User: The target is histidine triad nucleotide-binding protein 1 from Caenorhabditis elegans.

Target sequence: MSEVDKAHLAAINKDVQANDTLFGKIIRKEIPAKIIFEDDEALAFHDVSPQAPIHFLVIPKRRIDMLENAVDSDAALIGKLMVTASKVAKQLGMANGYRVVVNNGKDGAQSVFHLHLHVLGGRQLQWPPG

Starting minibinder: SNMSPEAKRKLNEELEALIKQVRYKIQELKEEREEYRRMRKKLKPSSSLSKKLKKEIREIDKRIAKLRKFVKILQRMKQ

Co-folded model of the target and the binder:
Amino acid sequence: MSEVDKAHLAAINKDVQANDTLFGKIIRKEIPAKIIFEDDEALAFHDVSPQAPIHFLVIPKRRIDMLENAVDSDAALIGKLMVTASKVAKQLGMANGYRVVVNNGKDGAQSVFHLHLHVLGGRQLQWPPG
Amino acid sequence: SNMSPEAKRKLNEELEALIKQVRYKIQELKEEREEYRRMRKKLKPSSSLSKKLKKEIREIDKRIAKLRKFVKILQRMKQ
């Protein structure tokens, strides 16, 4: 295989591996977001189209594309996302409760393929969901 | 070229796998483009976020065109 062919393969592999999702760009600060919390593993920020008086997202900095594709070694990170949601909710004064939602796949209305927790509150939420 | 038949088969299998990965990436980009379009419908056209998402849609279109060229390159590399 020629050096030109090796260069093409390397460029193609790099392109395919890029995290081009909206959330990848927000993590890299290429698209602005109203950040509430950030550490080495997680980022929390306000949803641009809030569906409740308080609506924020919690995402892992390492890409997991969908909940259904999480593996056992992701358990600590996913648990941290849930705890982060709890801590940020306290920071924002959500004392009367809130709902945490993870959308998965088409029927779950997932539209960005980077795992994210929605945290919704600041009003009475209804049951059933959806 | 001077590759053995077995080496040619292994290369072709790797190229086919990469072609599938590139095609999957194209589909992901189309879905991100649709998400940006949905977001822009909810934003004022003059907002800085709406304008940035419009630029991101154009970059996605360029990326898709580049990735389609990559598929052609990979197909030509097959023995």
């Amino acid at each position: 295989m020629s050096e030109v062919d090796k260069a093409h393969l390397a460029a193609i592999n790099k392109d395919v591996q890029a995290n081009d999702t909206l959330f990848g760009k927000i993590i890299r600060k290429e698209i602005p977001a109203k950040i509430i919390f950030e550490d080495d593993e997680a980022l929390a920020f306000h949803d641009v189209s809030p569906q409740a008086p308080i609506h924020f997202l919690v995402i892992p900095k390492r890409r997991i594309d969908m909940l259904e594709n999480a593996v056992d070694s992701d358990a600590a990170l996913i648990g941290k996302l849930m705890v982060t949601a709890s801590k940020v909710a306290k920071q924002l004064g959500m004392a009367n409760g809130y709902r945490v939602v993870v959308n998965n796949g088409k029927d779950g209305a997932q539209s960005v393929f980077h795992l994210h927790l929605h945290v919704l509150g600041g009003r009475q939420l209804q049951w059933p969901p959806g | 070229s001077n590759m053995s038949p077995e080496a040619k088969r292994k290369l072709n299998e790797e190229l086919e796998a990469l072609i599938k990965q590139v095609r999957y990436k194209i589909q992901e980009l189309k879905e991100e483009r649709e998400e940006y379009r949905r977001m822009r419908k909810k934003l004022k056209p003059s907002s800085s976020l709406s304008k940035k998402l419009k630029k991101e849609i154009r970059e996605i279109d360029k990326r898709i065109a580049k990735l389609r060229k990559f598929v052609k390159i990979l197909q030509r590399m097959k023995q």

How does this design sit on the target?

Reply: None of these binders has been made or assayed, so all structures and binding effects are predictions. The binder lays two helices against the target. Its Leu18, Phe70, Ile73, Leu74 and Met77 cover a helical patch around target His8, Leu9 and Ile12. In the middle, binder Lys25, Arg63 and Lys66 form salt bridges to an acidic patch made by target Asp15 and Asp20. Farther along, binder Tyr36 and Met39 rest against target Leu22.

User: What does the step K25N + M77L do?

Reply: Predicted binding is greatly reduced. Binder Lys25, in the first helix, pairs with target Asp20, touches Val16 and hydrogen-bonds to the Ala18 backbone. Binder Met77, in the second, meets target Asp5 and Leu9. The variant cannot be placed reliably. Short, neutral asparagine cannot keep the salt bridge, though either swap could be responsible.

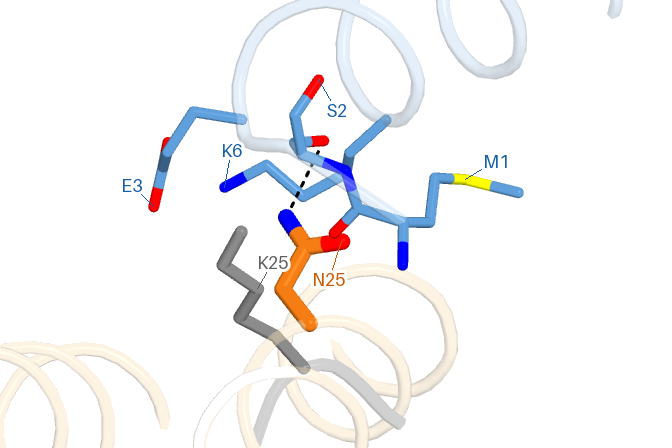
K25N near target Met1, Ser2, Glu3 and Lys6, with the old binder overlaid on the new pose, the old side chain gray, the new one orange and target residues blue. Throughout, dashed lines are the polar contacts of just the one model drawn; the text goes by what most predictions agree on, which may be fewer bonds.

User: And L18N + E32M?

Reply: It comes out behind in the prediction. In the first helix, Leu18 touches target Ile12 and Glu32 touches target Thr21. Where their replacements sit is uncertain, but a polar asparagine is plausibly a poor partner for isoleucine.

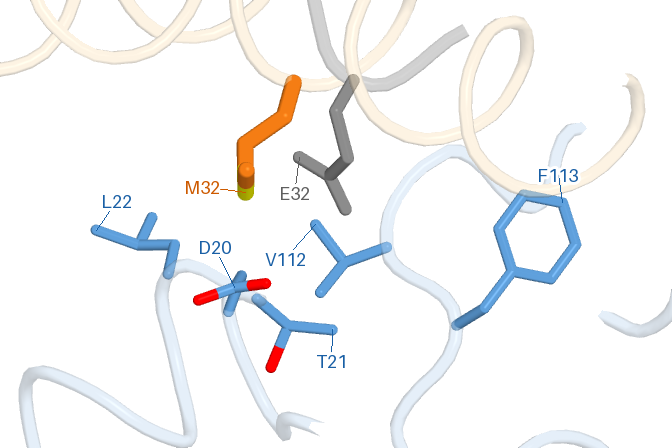
E32M with target Asp20, Thr21, Leu22, Val112 and Phe113.

User: How does L53S + R63Y fare?

Reply: The calculation strongly disfavors it and finds no dependable pose. In the second helix, Leu53 only grazes target Ile31, whereas binder Arg63 bridges target Asp15 and Asp20. Tyrosine removes that positive charge, and serine may also weaken the helix.

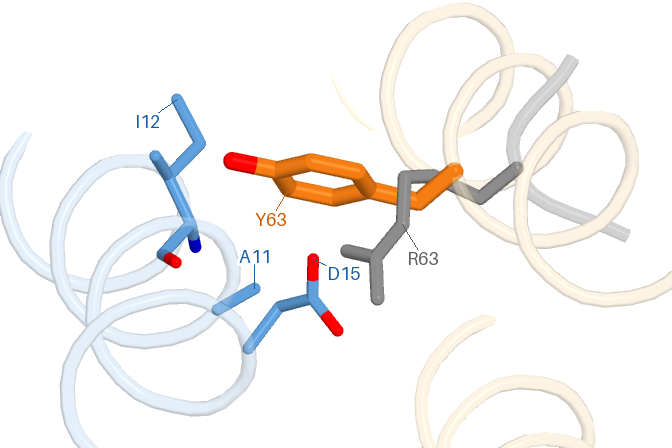
R63Y near target Ala11, Ile12 and Asp15, with the old binder overlaid on the new pose.

User: What about Q21I + R63N?

Reply: This falls far behind in the prediction, and its contacts are unresolved. Binder Gln21, in the first helix, merely brushes target Val16 and Gln17, so losing the salt bridges of binder Arg63 seems the likelier cause.

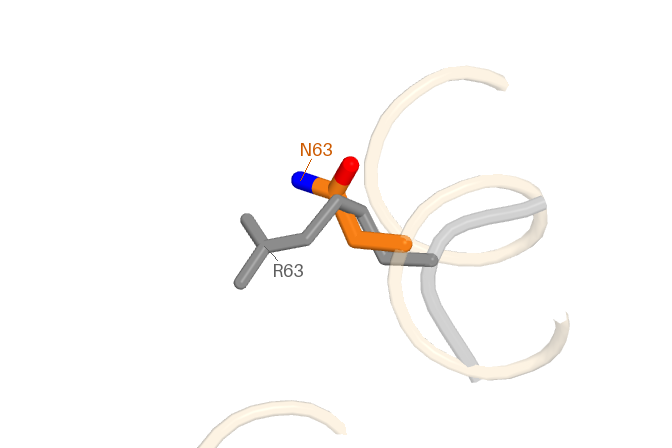
R63N with the old binder overlaid on the new pose and no target residue near enough to draw.

User: What happens with V22W + L67E?

Reply: Predicted binding drops sharply. Binder Val22 lies at the edge of contact with target Ile12 and Val16, as binder Leu67 does with target Asp15. No trustworthy placement emerges, but tryptophan may be too bulky here, and glutamate may repel the aspartate.

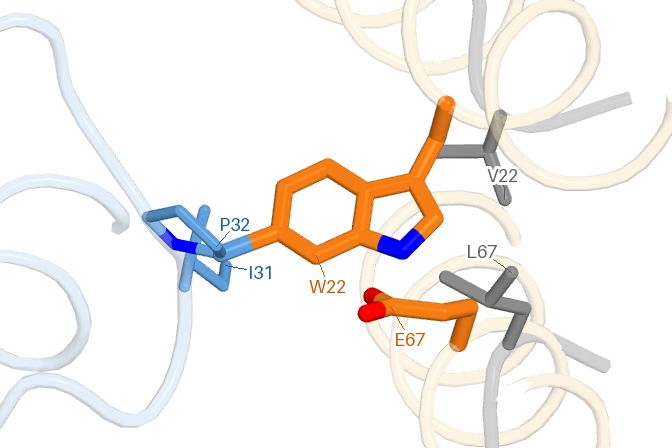
V22W + L67E near target Ile31 and Pro32, with the old binder overlaid on the new pose.

User: And I73S + M77V?

Reply: It is disfavored by the calculation, so the starting design remains the incumbent, the best so far. Late in the second helix, Ile73 covers target His8, and Met77 reaches target Asp5 and Leu9. Smaller side chains probably give up some of that packing, although the new arrangement is uncertain.

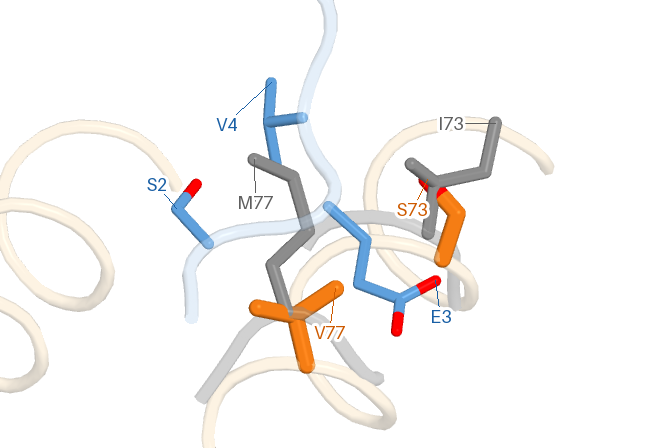
I73S + M77V near target Ser2, Glu3 and Val4, with the old binder overlaid on the new pose.

User: What does Y36L + F70H do?

Reply: It comes out ahead in the prediction, and both swaps enter the incumbent. In the first helix, Leu36 keeps tyrosine's contact with target Leu22 but drops its hydrogen bond to target Lys25. In the second, His70 lies against target Ile12 as phenylalanine does, and hydrogen-bonds to target Asp15, which phenylalanine only touches. Binder Lys52 loses contact with target Ile31. A ring that can donate a hydrogen bond may suit this border between greasy and acidic surface, but neither swap is assessed alone.

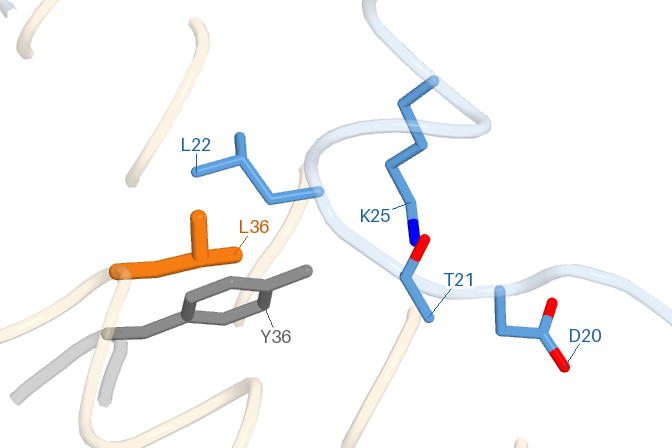
Y36L with target Asp20, Thr21, Leu22 and Lys25.

User: How about L49Y + K78M?

Reply: Predicted binding is essentially unchanged, and neither swap is kept. Early in the second helix, Leu49 now touches target Pro32, and tyrosine extends that to Ile31 and Val48. Losses elsewhere, including the hydrogen bond from binder Glu35 to target Ser111, may offset the gain. Binder loop position 78 has no lasting contact either way.

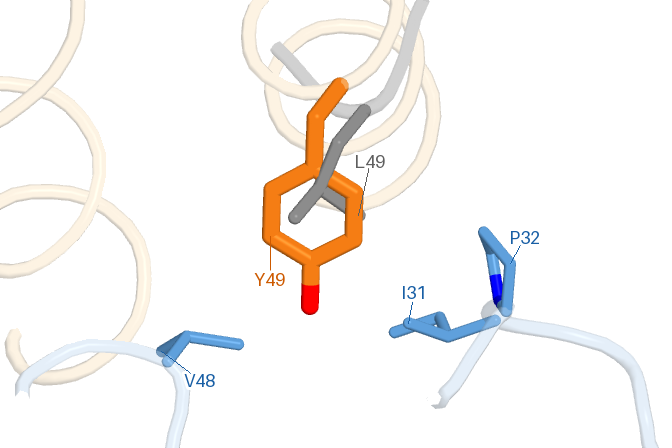
L49Y with target Ile31, Pro32 and Val48.

User: And E32W + H70W?

Reply: The pair is heavily disfavored by the calculation. Binder Glu32 hydrogen-bonds to the backbone of target Leu22, and binder His70 to target Asp15. The variant has no reliable pose, perhaps because the large rings crowd these polar contacts.

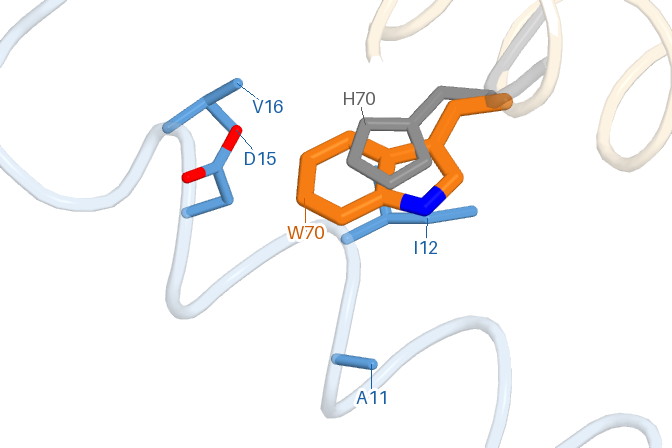
H70W near target Ala11, Ile12, Asp15 and Val16, with the old binder overlaid on the new pose.

User: What comes of E28S + M39S?

Reply: Predicted binding is reduced. In the first helix, Glu28 forms a salt bridge with the target's Arg63, and Met39 nestles against target Leu22 and Val48. The new contacts are unclear, but serine offers neither the charge nor the hydrophobic reach.

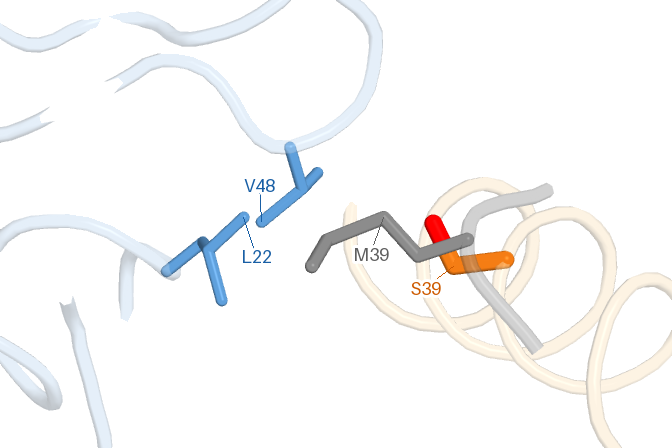
M39S with target Leu22 and Val48.

User: What about Q21L + K25P?

Reply: It lands far behind in the prediction, with no settled placement. Binder Gln21 has little contact to lose, but replacing binder Lys25 removes the salt bridge to target Asp20. Proline may also distort the first helix.

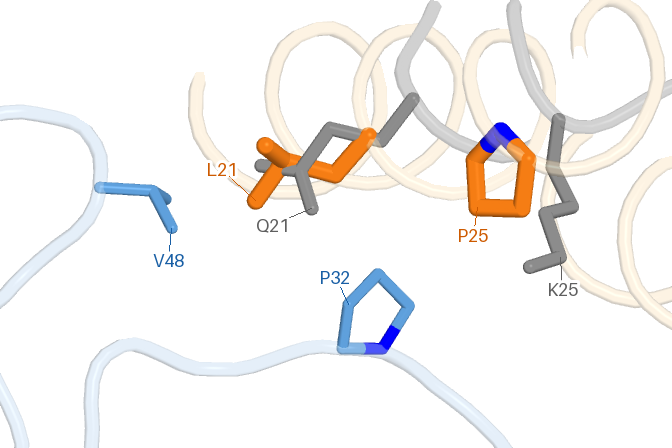
Q21L + K25P near target Pro32 and Val48, with the old binder overlaid on the new pose.

User: And K25A + H70E?

Reply: Predicted binding is greatly reduced. Alanine takes away a positive partner of target Asp20, while glutamate puts an acid where histidine bonds to target Asp15. The pose is unreliable, so a charge mismatch is only an inference.

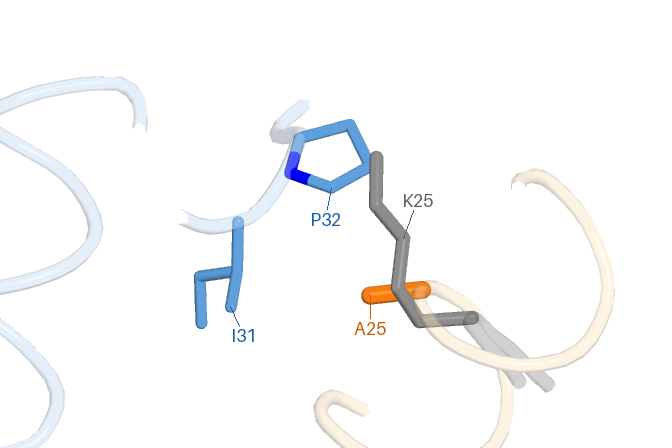
K25A near target Ile31 and Pro32, with the old binder overlaid on the new pose.

User: How does Q21L + L36I compare?

Reply: It comes out about level in the prediction, and the incumbent stays. Binder Leu21 skims target Val16 much as glutamine does, and Ile36 preserves the contact with target Leu22. Since Q21L is tolerated here, proline looks like the main problem in Q21L + K25P.

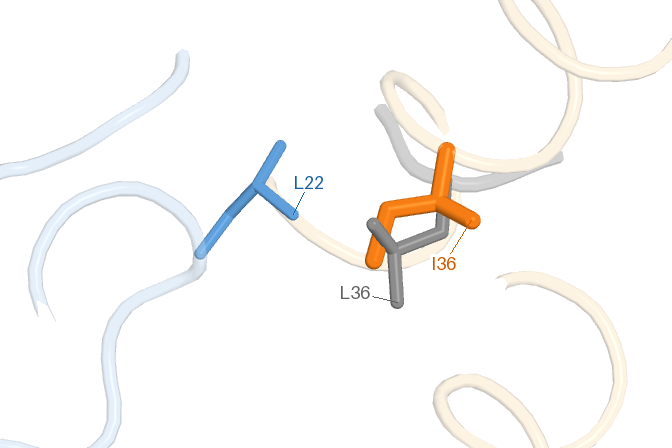
L36I with target Leu22.

User: What does S46D + R63K do?

Reply: Predicted binding is improved, and both swaps carry forward. Binder position 46 sits in a loop, with no steady contact before or after. Binder Lys63 keeps arginine's salt bridge to target Asp20 and its hydrogen bond to the Asp15 backbone, but leans on Asp15 without a salt bridge. Together with the tyrosine and asparagine variants, this suggests that positive charge matters here. The contacts do not explain the gain itself.

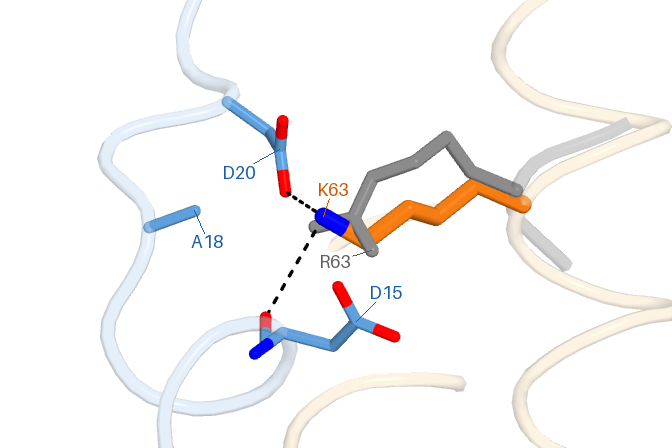
R63K with target Asp15, Ala18 and Asp20.

User: And E32Y + L49I?

Reply: This step comes out behind in the prediction. Binder Tyr32 lies against target Leu22 and Lys25 but lacks glutamate's hydrogen bond to the Leu22 backbone. Binder Ile49 loses leucine's contact with target Pro32, and binder Met39 slips off target Leu22. Any of these losses could contribute.

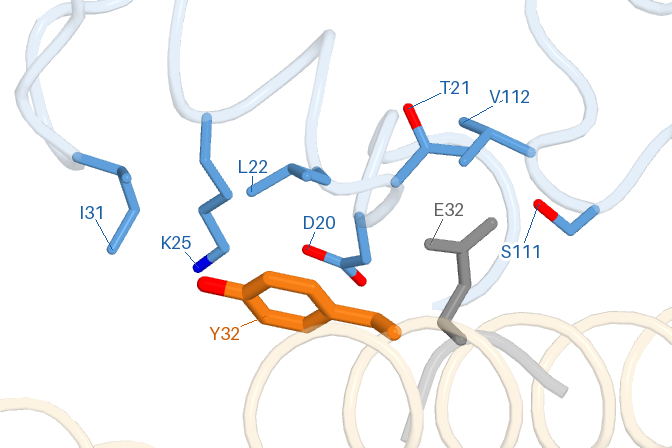
E32Y with target residues including Thr21, Leu22 and Lys25.

User: What about E31G + K41A?

Reply: The calculation shows no real preference, so neither is adopted. Both sit in the first helix. Glu31 only brushes target Phe113 and glycine makes no steady contact, while position 41 has none in either form. These side chains appear to add little.

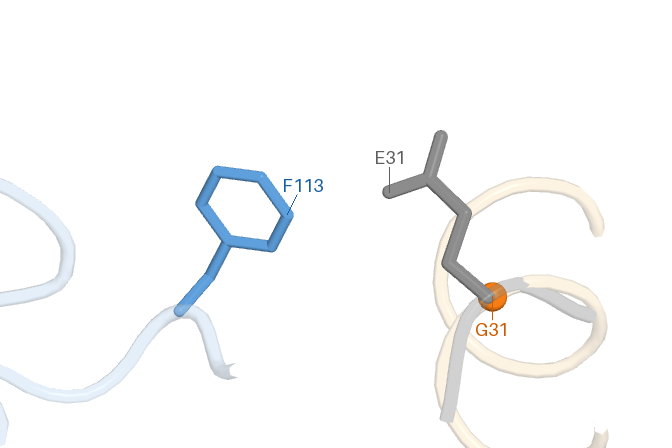
E31G with target Phe113.

User: How does E31G + E32D fare?

Reply: It is favored by the calculation and becomes the incumbent. Binder Asp32 keeps the hydrogen bond to the backbone of target Leu22 and now rests on that residue instead of Thr21. Binder Gly31 grazes target Ser111 and Val112. Elsewhere, binder Tyr24 gains a hydrogen bond to target Asp65, while binder Glu35 loses its bond to target Ser111. The shorter acid may fit more snugly. The level result for E31G + K41A points toward Asp32, though the neighboring swaps may act together.

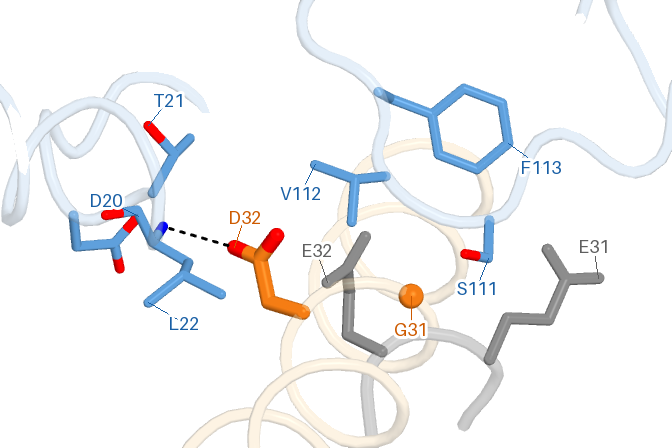
E31G + E32D with target Asp20, Thr21, Leu22, Ser111, Val112 and Phe113.

User: Which design is best overall?

Reply: The incumbent carrying E31G + E32D + Y36L + S46D + R63K + F70H. It comes out far ahead of the start in the prediction, with a confidently modelled interface.

Final sequence: SNMSPEAKRKLNEELEALIKQVRYKIQELKGDREELRRMRKKLKPDSSLSKKLKKEIREIDKKIAKLRKHVKILQRMKQ

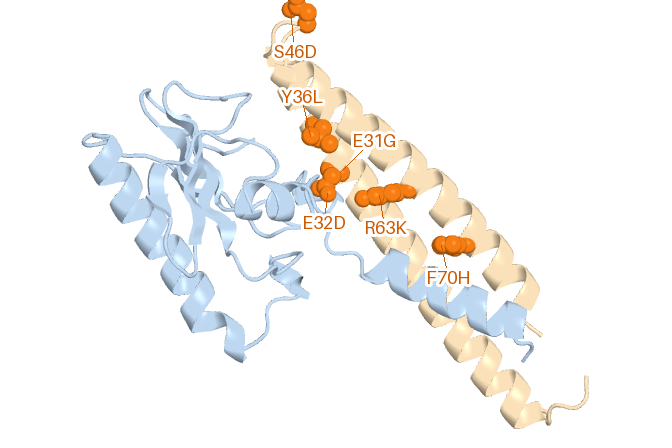
The final complex, with the target pale blue, the binder pale orange and side chains that differ from the start as orange spheres.

User: What does this target want from a binder?

Reply: The predictions most clearly favor positive side chains facing target Asp15 and Asp20, supplied here by binder Lys25, Lys63 and Lys66. Every step that removes the charge at 25 or 63 falls far behind. Beside that patch, they favor hydrophobic cover over target His8, Leu9 and Ile12 from binder positions 18, 22, 73, 74 and 77, with histidine at 70 reaching both Ile12 and Asp15.

Around target Leu22, the favored designs have an acid at binder position 32 to accept a backbone hydrogen bond, and leucine or isoleucine at 36. They also keep binder Met39 against target Val48 and binder Glu28 paired with target Arg63.

Because the swaps come in pairs, these preferences remain inferences. The predictions argue against large aromatics at binder positions 22 and 32, tryptophan at 70, acids at 67 or 70 near target Asp15, proline within the first helix, and small polar residues in place of the hydrophobic contacts.